The target was the SF4 helicase domain-containing protein of Clavispora lusitaniae, possibly represented here by a single domain. Its site consisted of a helical surface and the edge of an adjoining strand, with hydrophobic side chains lying among charged ones.

Target sequence: MLLHLSPADGIIPCLLEVFAIIQADYTSGERIVYFNNTTSGALLRAMAESDRAWVEDEKVLKSFEYERVSDLFELAEKLRQGADLVIIERLDRIARESGPESYNRQNEAVAEIMNLLPDDAVFIDDWAYLEEYYSFDE

Starting 94-residue minibinder: MASKDRQKALIRMLKWFIRFVFRQASSSSSSSSSSARSLAKEILEELKEIADDYGDDRLKEIVEELLEVLEDDDDDDSIYERFKKILKEFLEDL

Backbone model:
């Protein structure tokens, strides 16, 4: 499952959809990692506002991890550690460090990230580049 | 969740945060000696802002107490036990 969610109406609705996926498909012993390069405020508010049972299930909740990354290189290194579900907030923002002279290297870095993903991954952004080069599930 | 359940939600988040700190303390693979504590501090600052937005001065004080514990030079296991104690005492007063 590879999803591309638009935060045009706010990131919290996207997070609540991700939380529904966690509730439906994930149990203790699986590793879930959420990545961004901004603050944890929206994630924390979504977790606080969620009625999903997994948020109160210590066994599942302890497998939910948050990682701050500053660029595509760091994201790739963290992805090599492995996960069962990966959520990436604003990959376009993480990629923004790539200057104009690094355009080909940006494409290579994104391709590497896509190859490192587990079977289940969610992107939360409006980056048209991803839709142009990769296929997402409905 | 526009109801009076905001305190319950923040307690849920504090419980997750305490476990996050414990998981970081158990990791020997930290790439920076202080990066995990820096992130934990940022998460607490966000929780403080949420408590402030909810108008819950009591929860805000608990988050501030956790911030003070995090700034001590105690080892990670001691910090985790102090966090659990602070949350337990808060819950007993409810």
């Amino acid at each position: 499952m590879l999803l591309h969610l638009s935060p045009a109406d706010g990131i919290i609705p996207c997070l609540l959809e991700v939380f529904a996926i966690i509730q439906a498909d994930y149990t203790s012993g699986e590793r879930i990692v959420y990545f961004n390069n901004t603050t944890s405020g929206a994630l924390l508010r979504a977790m606080a506002e969620s009625d999903r049972a997994w948020v109160e299930d210590e066994k599942v909740l302890k497998s939910f991890e948050y990682e701050r990354v500053s660029d595509l290189f760091e994201l790739a290194e963290k992805l090599r550690q492995g996960a069962d579900l990966v959520i990436i907030e604003r990959l376009d923002r993480i990629a923004r460090e790539s200057g104009p002279e690094s355009y080909n290297r940006q494409n290579e870095a994104v391709a590497e990230i896509m190859n490192l993903l587990p079977d289940d991954a969610v992107f939360i952004d409006d980056w048209a580049y991803l839709e142009e080069y990769y296929s997402f599930d409905e | 969740m526009a109801s009076k359940d905001r305190q319950k939600a923040l307690i849920r988040m504090l419980k997750w945060f305490i476990r996050f700190v414990f998981r970081q303390a158990s990791s020997s693979s930290s790439s920076s000696s202080s990066s995990a504590r820096s992130l934990a501090k940022e998460i607490l600052e966000e929780l403080k802002e949420i408590a402030d937005d909810y108008g819950d001065d009591r929860l805000k004080e608990i988050v501030e107490e956790l911030l003070e514990v995090l700034e001590d030079d105690d080892d990670d296991d001691s910090i985790y036990e102090r966090f659990k104690k602070i949350l337990k005492e808060f819950l007993e007063d409810l």

All structures and binding effects described here were computational predictions, and none was measured experimentally.

In the starting model, the binder's first helix placed M13 against target L44, M47 and A48, and W16 against target L44, M47, L61 and Y66, while R12 and R23 formed salt bridges with target E56 and E65. Its second helix packed L47 and I50 on target L44, and paired E42 and D53 with target R68 and R45. Each candidate was made from, and compared with, the best design up to that point, termed the parent.

The I43->V, E46->M form of the binder was predicted to grip the target less tightly. In the parent, I43 had only grazed target S40 and L44, and E46 had rested on target G41 and L44. The candidate could not be placed reliably on the target, so the effects of shortening one side chain and removing the other's charge remained unresolved.

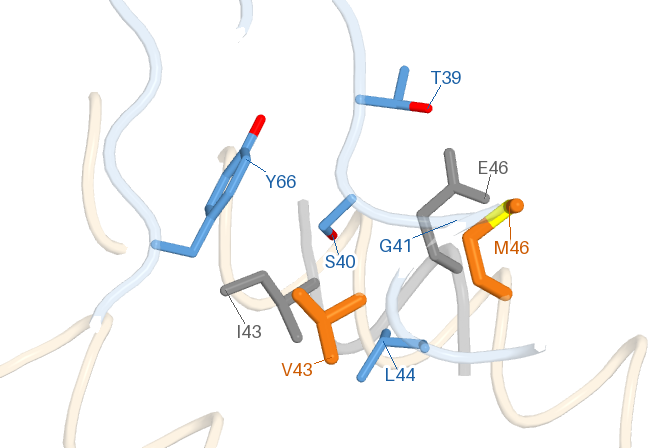
Binder substitutions I43->V and E46->M near target S40, G41 and L44, with old side chains in gray, new ones in orange and target residues in blue. Throughout, dashed lines are the polar contacts of just the one model drawn; some don't hold up in repeat predictions, and the text doesn't count them.

According to the model, L39->F likely diminished binding. The leucine, in the second helix, had lain against target Y66 and R68. No dependable pose emerged with phenylalanine, although its larger, more rigid side chain may have suited that surface less well.

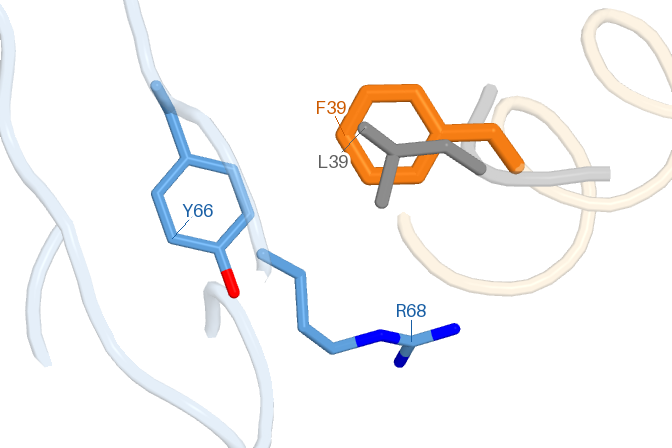
Binder L39->F beside target Y66 and R68.

Carrying I43->L and D53->S, the binder was expected to attach less firmly. Serine could not reproduce the salt bridge from D53 to target R45, while leucine altered the branching of a side chain at the margin of target S40 and L44. The lost charge was a plausible cause, but the binding arrangement was too uncertain to show it.

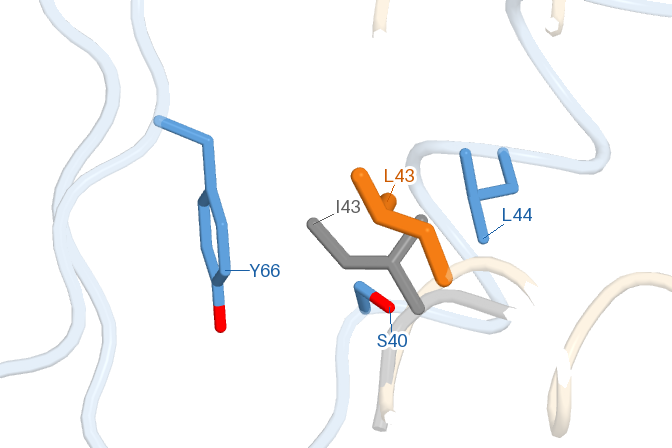
Binder I43->L near target S40, L44 and Y66, with the candidate laid onto the parent's pose.

The pair R12->H and M13->L was scored as probably tighter than the parent. R12 had hydrogen-bonded to the backbone of target M47 and S50, packed on V55 and formed a salt bridge with E56, whereas histidine only brushed target L61. L13 kept just target M47 of the methionine's three partners. Elsewhere, binder Y54 gained a hydrogen bond to target E49, but the mostly reduced contacts did not explain the improvement. Both substitutions were carried forward.

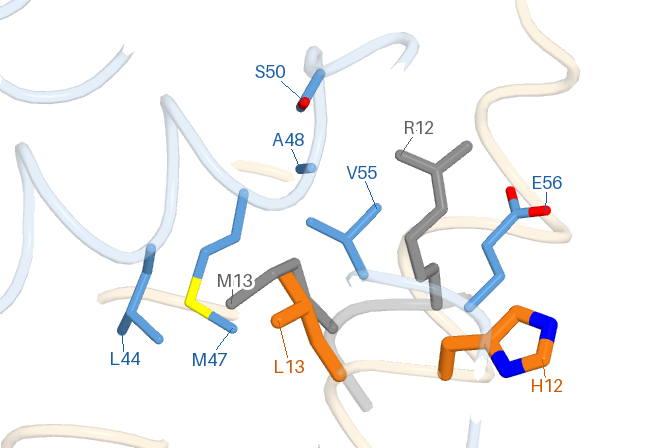
Binder R12->H and M13->L among target L44, M47, A48, S50, V55 and E56.

With L13->I and W16->N, the computed affinity was lowered relative to this new parent. Position 13 still touched target M47, and position 16 still touched target L61, but binder R23 came close to the like charge of target R31. Asparagine offers far less hydrophobic surface than tryptophan, which may have mattered even though its partner was unchanged.

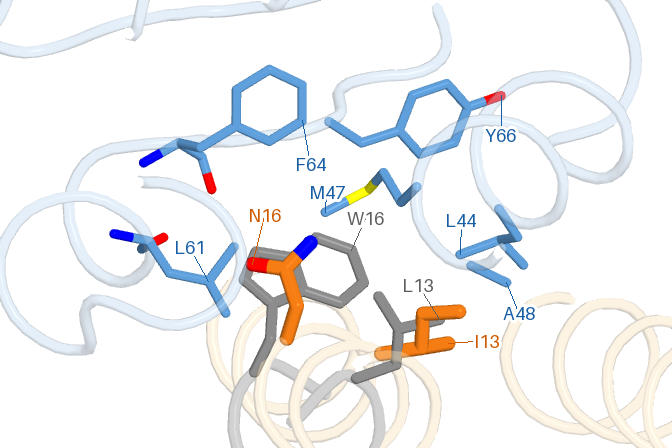
Binder L13->I and W16->N with target L44, M47, L61 and Y66.

The R23->L, Y54->F form was predicted to hold the target far less tightly. Leucine removed the charge that had paired with target E65, and phenylalanine lacked the hydroxyl that had bonded to target E49. Polar interactions were thus sacrificed on both helices at once, and no credible pose remained from which to judge either loss.

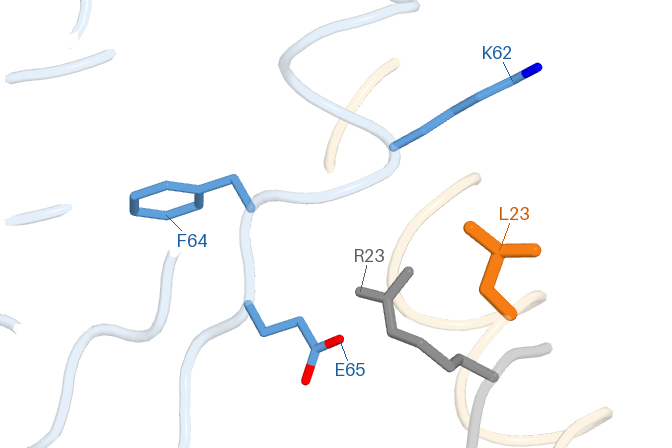
Binder R23->L near target K62, F64 and E65, with the candidate superimposed on the parent's pose.

The model indicated that Q24->R with E46->D likely enhanced binding. Q24 had made no lasting contact, but arginine reached the acidic strand and formed salt bridges with target E65 and E67, despite approaching target R31. E46 had simply packed on target G41; the shorter aspartate also hydrogen-bonded to the S40 side chain and the backbone of S40 and G41. Backbone NH groups at the start of a helix are natural partners for a carboxylate. Binder F20 also gained packing on target L61 and K62. Either substitution could have driven the gain, and both entered the parent.

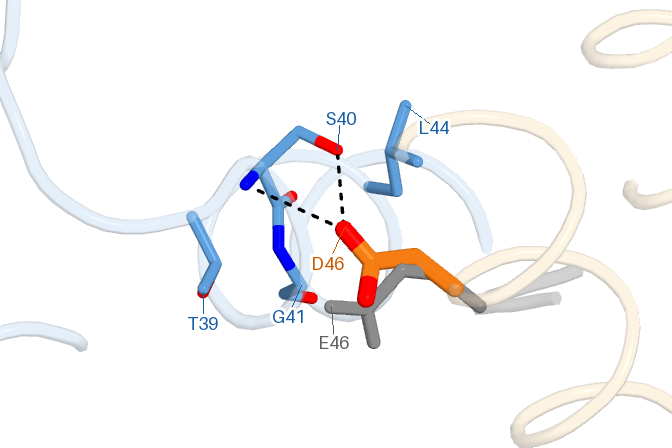
Binder E46->D beside target T39, S40, G41 and L44.

Bearing F20->H and Y54->R, the binder was expected to attach much less firmly. F20 had packed on target E58, L61 and K62, and Y54 had hydrogen-bonded to target E49. Histidine made the first position more polar, and arginine placed a flexible cation at the second. The complex could not be modelled with confidence, leaving their separate roles unknown.

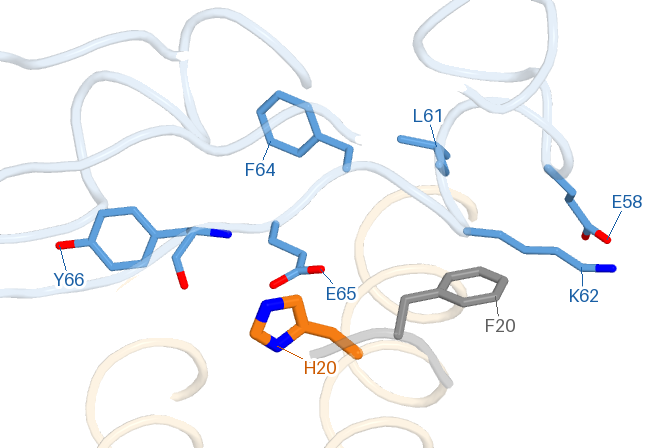
Binder F20->H near target E58, L61, K62 and F64.

The combination of W16->H and L87->I was judged probably far looser than the parent. W16 had spanned target L44, L61, F64 and Y66 and donated a hydrogen bond to the F64 backbone. Histidine touched only target L61 and K62, and new packing by binder F17 on target L44 and F64 apparently did not compensate. Position 87, in the fourth helix, made no steady contact in either form, so the smaller ring at 16 was the likelier cause.

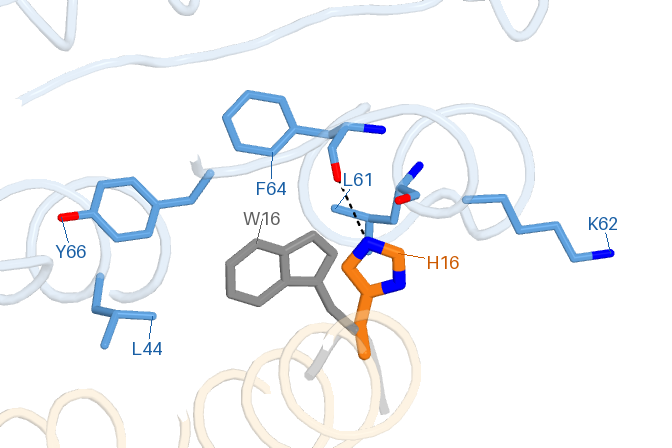
Binder W16->H among target L44, L61, K62, F64 and Y66.

For E42->D alone, the predicted affinity was raised. Both acids formed a salt bridge with target R68, while the partner of target E58 changed from binder R19 to K15. Aspartate may have held the same charge pair with less side-chain freedom to lose, although the contacts did not establish this. The substitution was retained.

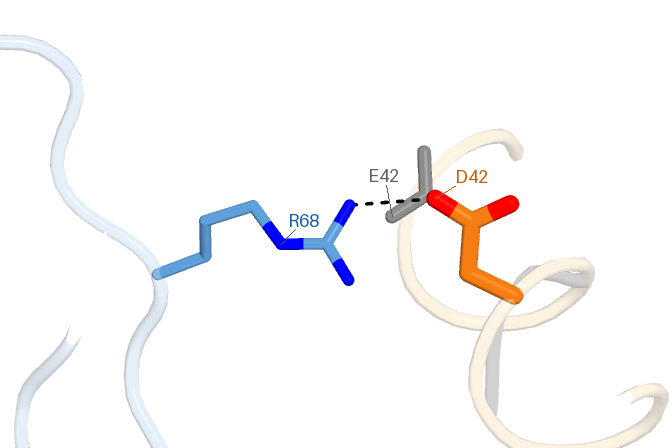
Binder E42->D and target R68.

The M1->K, L39->F form was modelled as gripping the target less tightly. Neither residue at the binder's N-terminus engaged the target, and F39 packed on target Y66 and R68 just as leucine had. The added aromatic bulk therefore brought no new partner, though the contacts gave no direct reason for the decline.

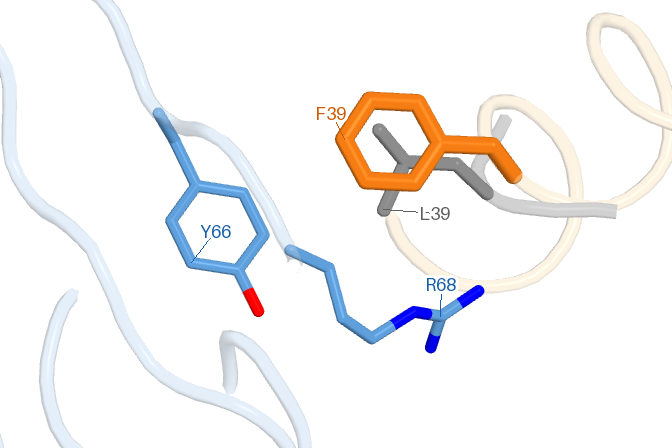
Binder L39->F against target Y66 and R68.

From the calculations, W16->V with S30->A likely diminished binding greatly. Valine kept only target L61 of the tryptophan's partners and could not supply its hydrogen bond. The binder shifted, and its F20 left target L61 for E65. Because loop position 30 had no steady contact before or after, the result again suggested that this hydrophobic patch needed a large side chain.

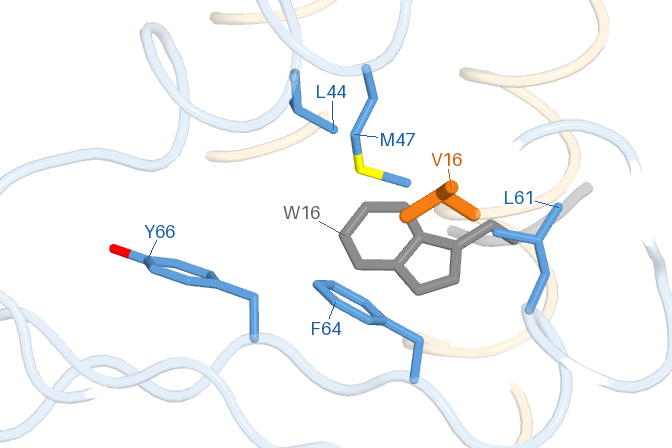
Binder W16->V with target L44, M47, L61, F64 and Y66.

Carrying M1->K and H12->L, the binder was predicted to attach far less firmly. Position 1 remained out of contact, and leucine packed on target E56 as histidine had in the parent. However, binder L13 lost target L44, and F20 lost target L61. A purely hydrophobic residue beside the carboxylate may have disturbed the seating of the first helix.

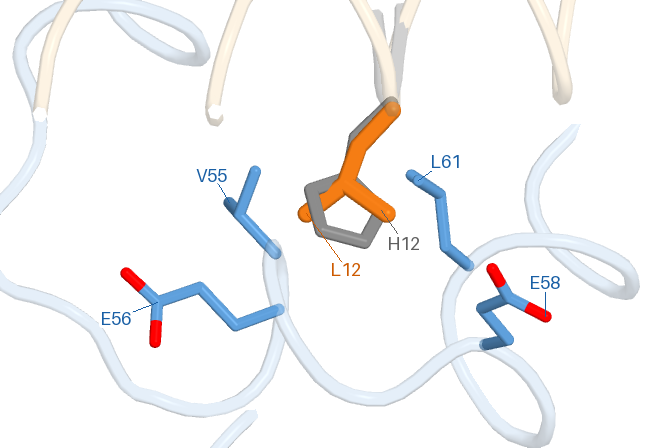
Binder H12->L near target V55, E56, E58 and L61.

Tested by itself on this parent, L39->F came out as probably looser. The ring again lay on target Y66 and R68, and binder R19 gained a salt bridge with target E58. These contacts did not account for the loss, but the result agreed with both earlier appearances of phenylalanine and pointed to a preference for leucine.

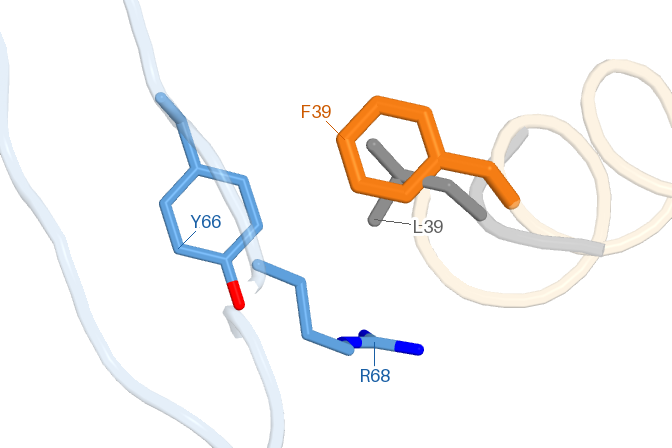
Binder L39->F alongside target Y66 and R68.

With K15->F and D53->Y, the computed affinity was sharply lowered. Each aromatic residue displaced a salt bridge: F15 made no stable contact where lysine had paired with target E58, and Y53 scarcely reached target R45. The pose moved, and binder F20 lost its packing on target L61 and K62. These charged target residues seemed better served by opposite charges than by rings.

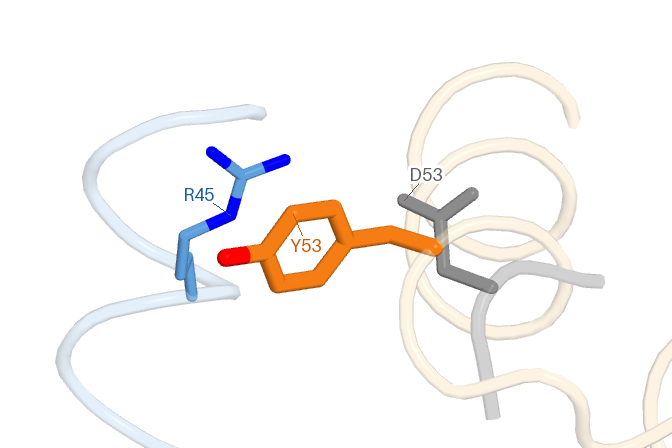
Binder D53->Y and target R45.

The W16->N, F20->N form was expected to grip the target less tightly. In a shifted pose, N16 hydrogen-bonded to target E58 and kept L61, but gave up L44, F64 and Y66. N20 left target L61 and K62 to pack on E65 and bond to the F64 backbone. The new hydrogen bonds may have partly offset the lost aromatic packing, without replacing it.

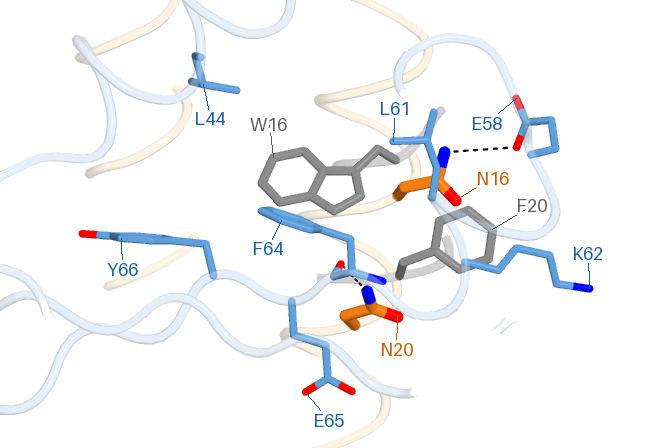
Binder W16->N and F20->N near target L44, E58, L61, F64 and E65.

In the model, R6->K likely weakened binding. Neither side chain at this first-helix position made steady contact with the target, and the charge was conserved. The salt bridge from binder K15 to target E58 disappeared, but how the substitution could have caused this was unclear.

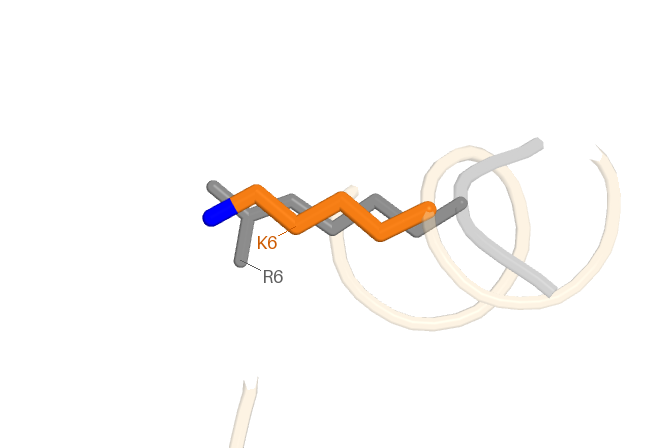
Binder R6->K, with no target residue close enough to be drawn.

Bearing L13->I and D53->N, the binder was predicted to attach much less firmly. Isoleucine kept target M47 and A48 but lost L44, and the neutral asparagine no longer engaged target R45. As the pose shifted, binder W16 also lost target L44, and R24 approached the like charge of target K78. Branching near the backbone at 13, the missing charge at 53, or both could have been responsible.

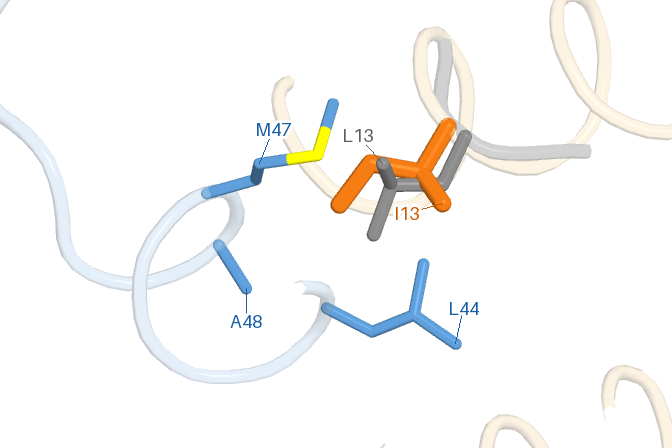
Binder L13->I against target L44, M47 and A48.

The pair D42->I and I50->L was assessed as probably looser than the parent. I42 exchanged the salt bridge with target R68 for packing on target T39, whereas L50 preserved the contacts with target L44 and R45. Binder K15 and F20 also lost their partners. The missing acid was the more evident explanation, although it was not tested separately.

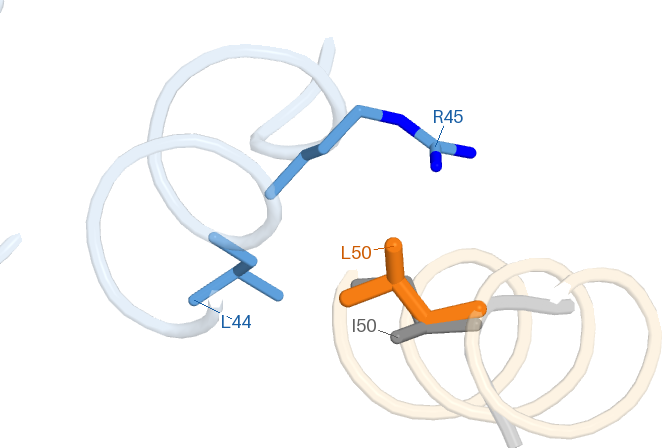
Binder I50->L beside target L44 and R45.

The best design overall therefore carried R12->H, M13->L, Q24->R, E42->D and E46->D. It was predicted to bind far better than the starting design, and its interface was modelled with confidence.

Final sequence: MASKDRQKALIHLLKWFIRFVFRRASSSSSSSSSSARSLAKDILEDLKEIADDYGDDRLKEIVEELLEVLEDDDDDDSIYERFKKILKEFLEDL

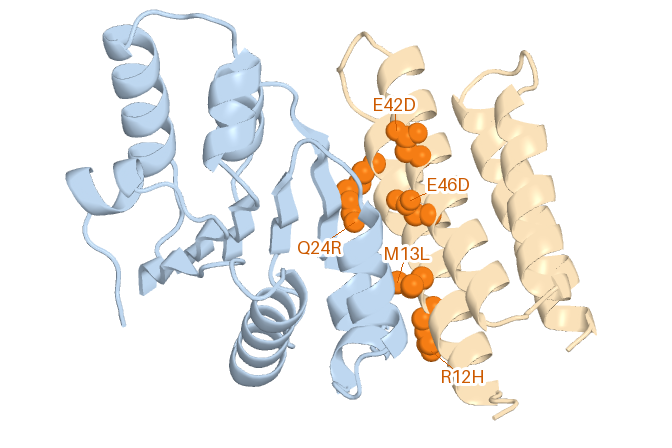
The final complex, with the target in pale blue, the binder in pale orange and the side chains that differ from the start as orange spheres.

Taken together, the predictions favored a hydrophobic center bordered by complementary charges. On the binder's first helix, tryptophan at 16 covered target L44, L61, F64 and Y66 and bonded to the strand backbone, flanked by leucine at 13 on target L44, M47 and A48 and phenylalanine at 20 on target L61 and K62. The second helix added the aliphatic L39 and I43 on target Y66, and L47 and I50 on target L44.

Around this center, the predictions favored basic binder residues at 8, 15 and 24, facing target E56, E58 and E65, with histidine at 12 also beside E56. They favored acids at 42 for target R68 and at 49 and 53 for target R45, aspartate at 46 for the helix start at target S40 and G41, and tyrosine at 54 for target E49. The changes to avoid were smaller or more polar residues at 16 and 20, isoleucine at 13, leucine at 12, phenylalanine at 39, lysine at 6, and loss of charge at 15, 42 or 53. Of the favored and disfavored substitutions, only E42->D, L39->F and R6->K were tested singly, so the other preferences remained inferences from paired changes and modelled contacts.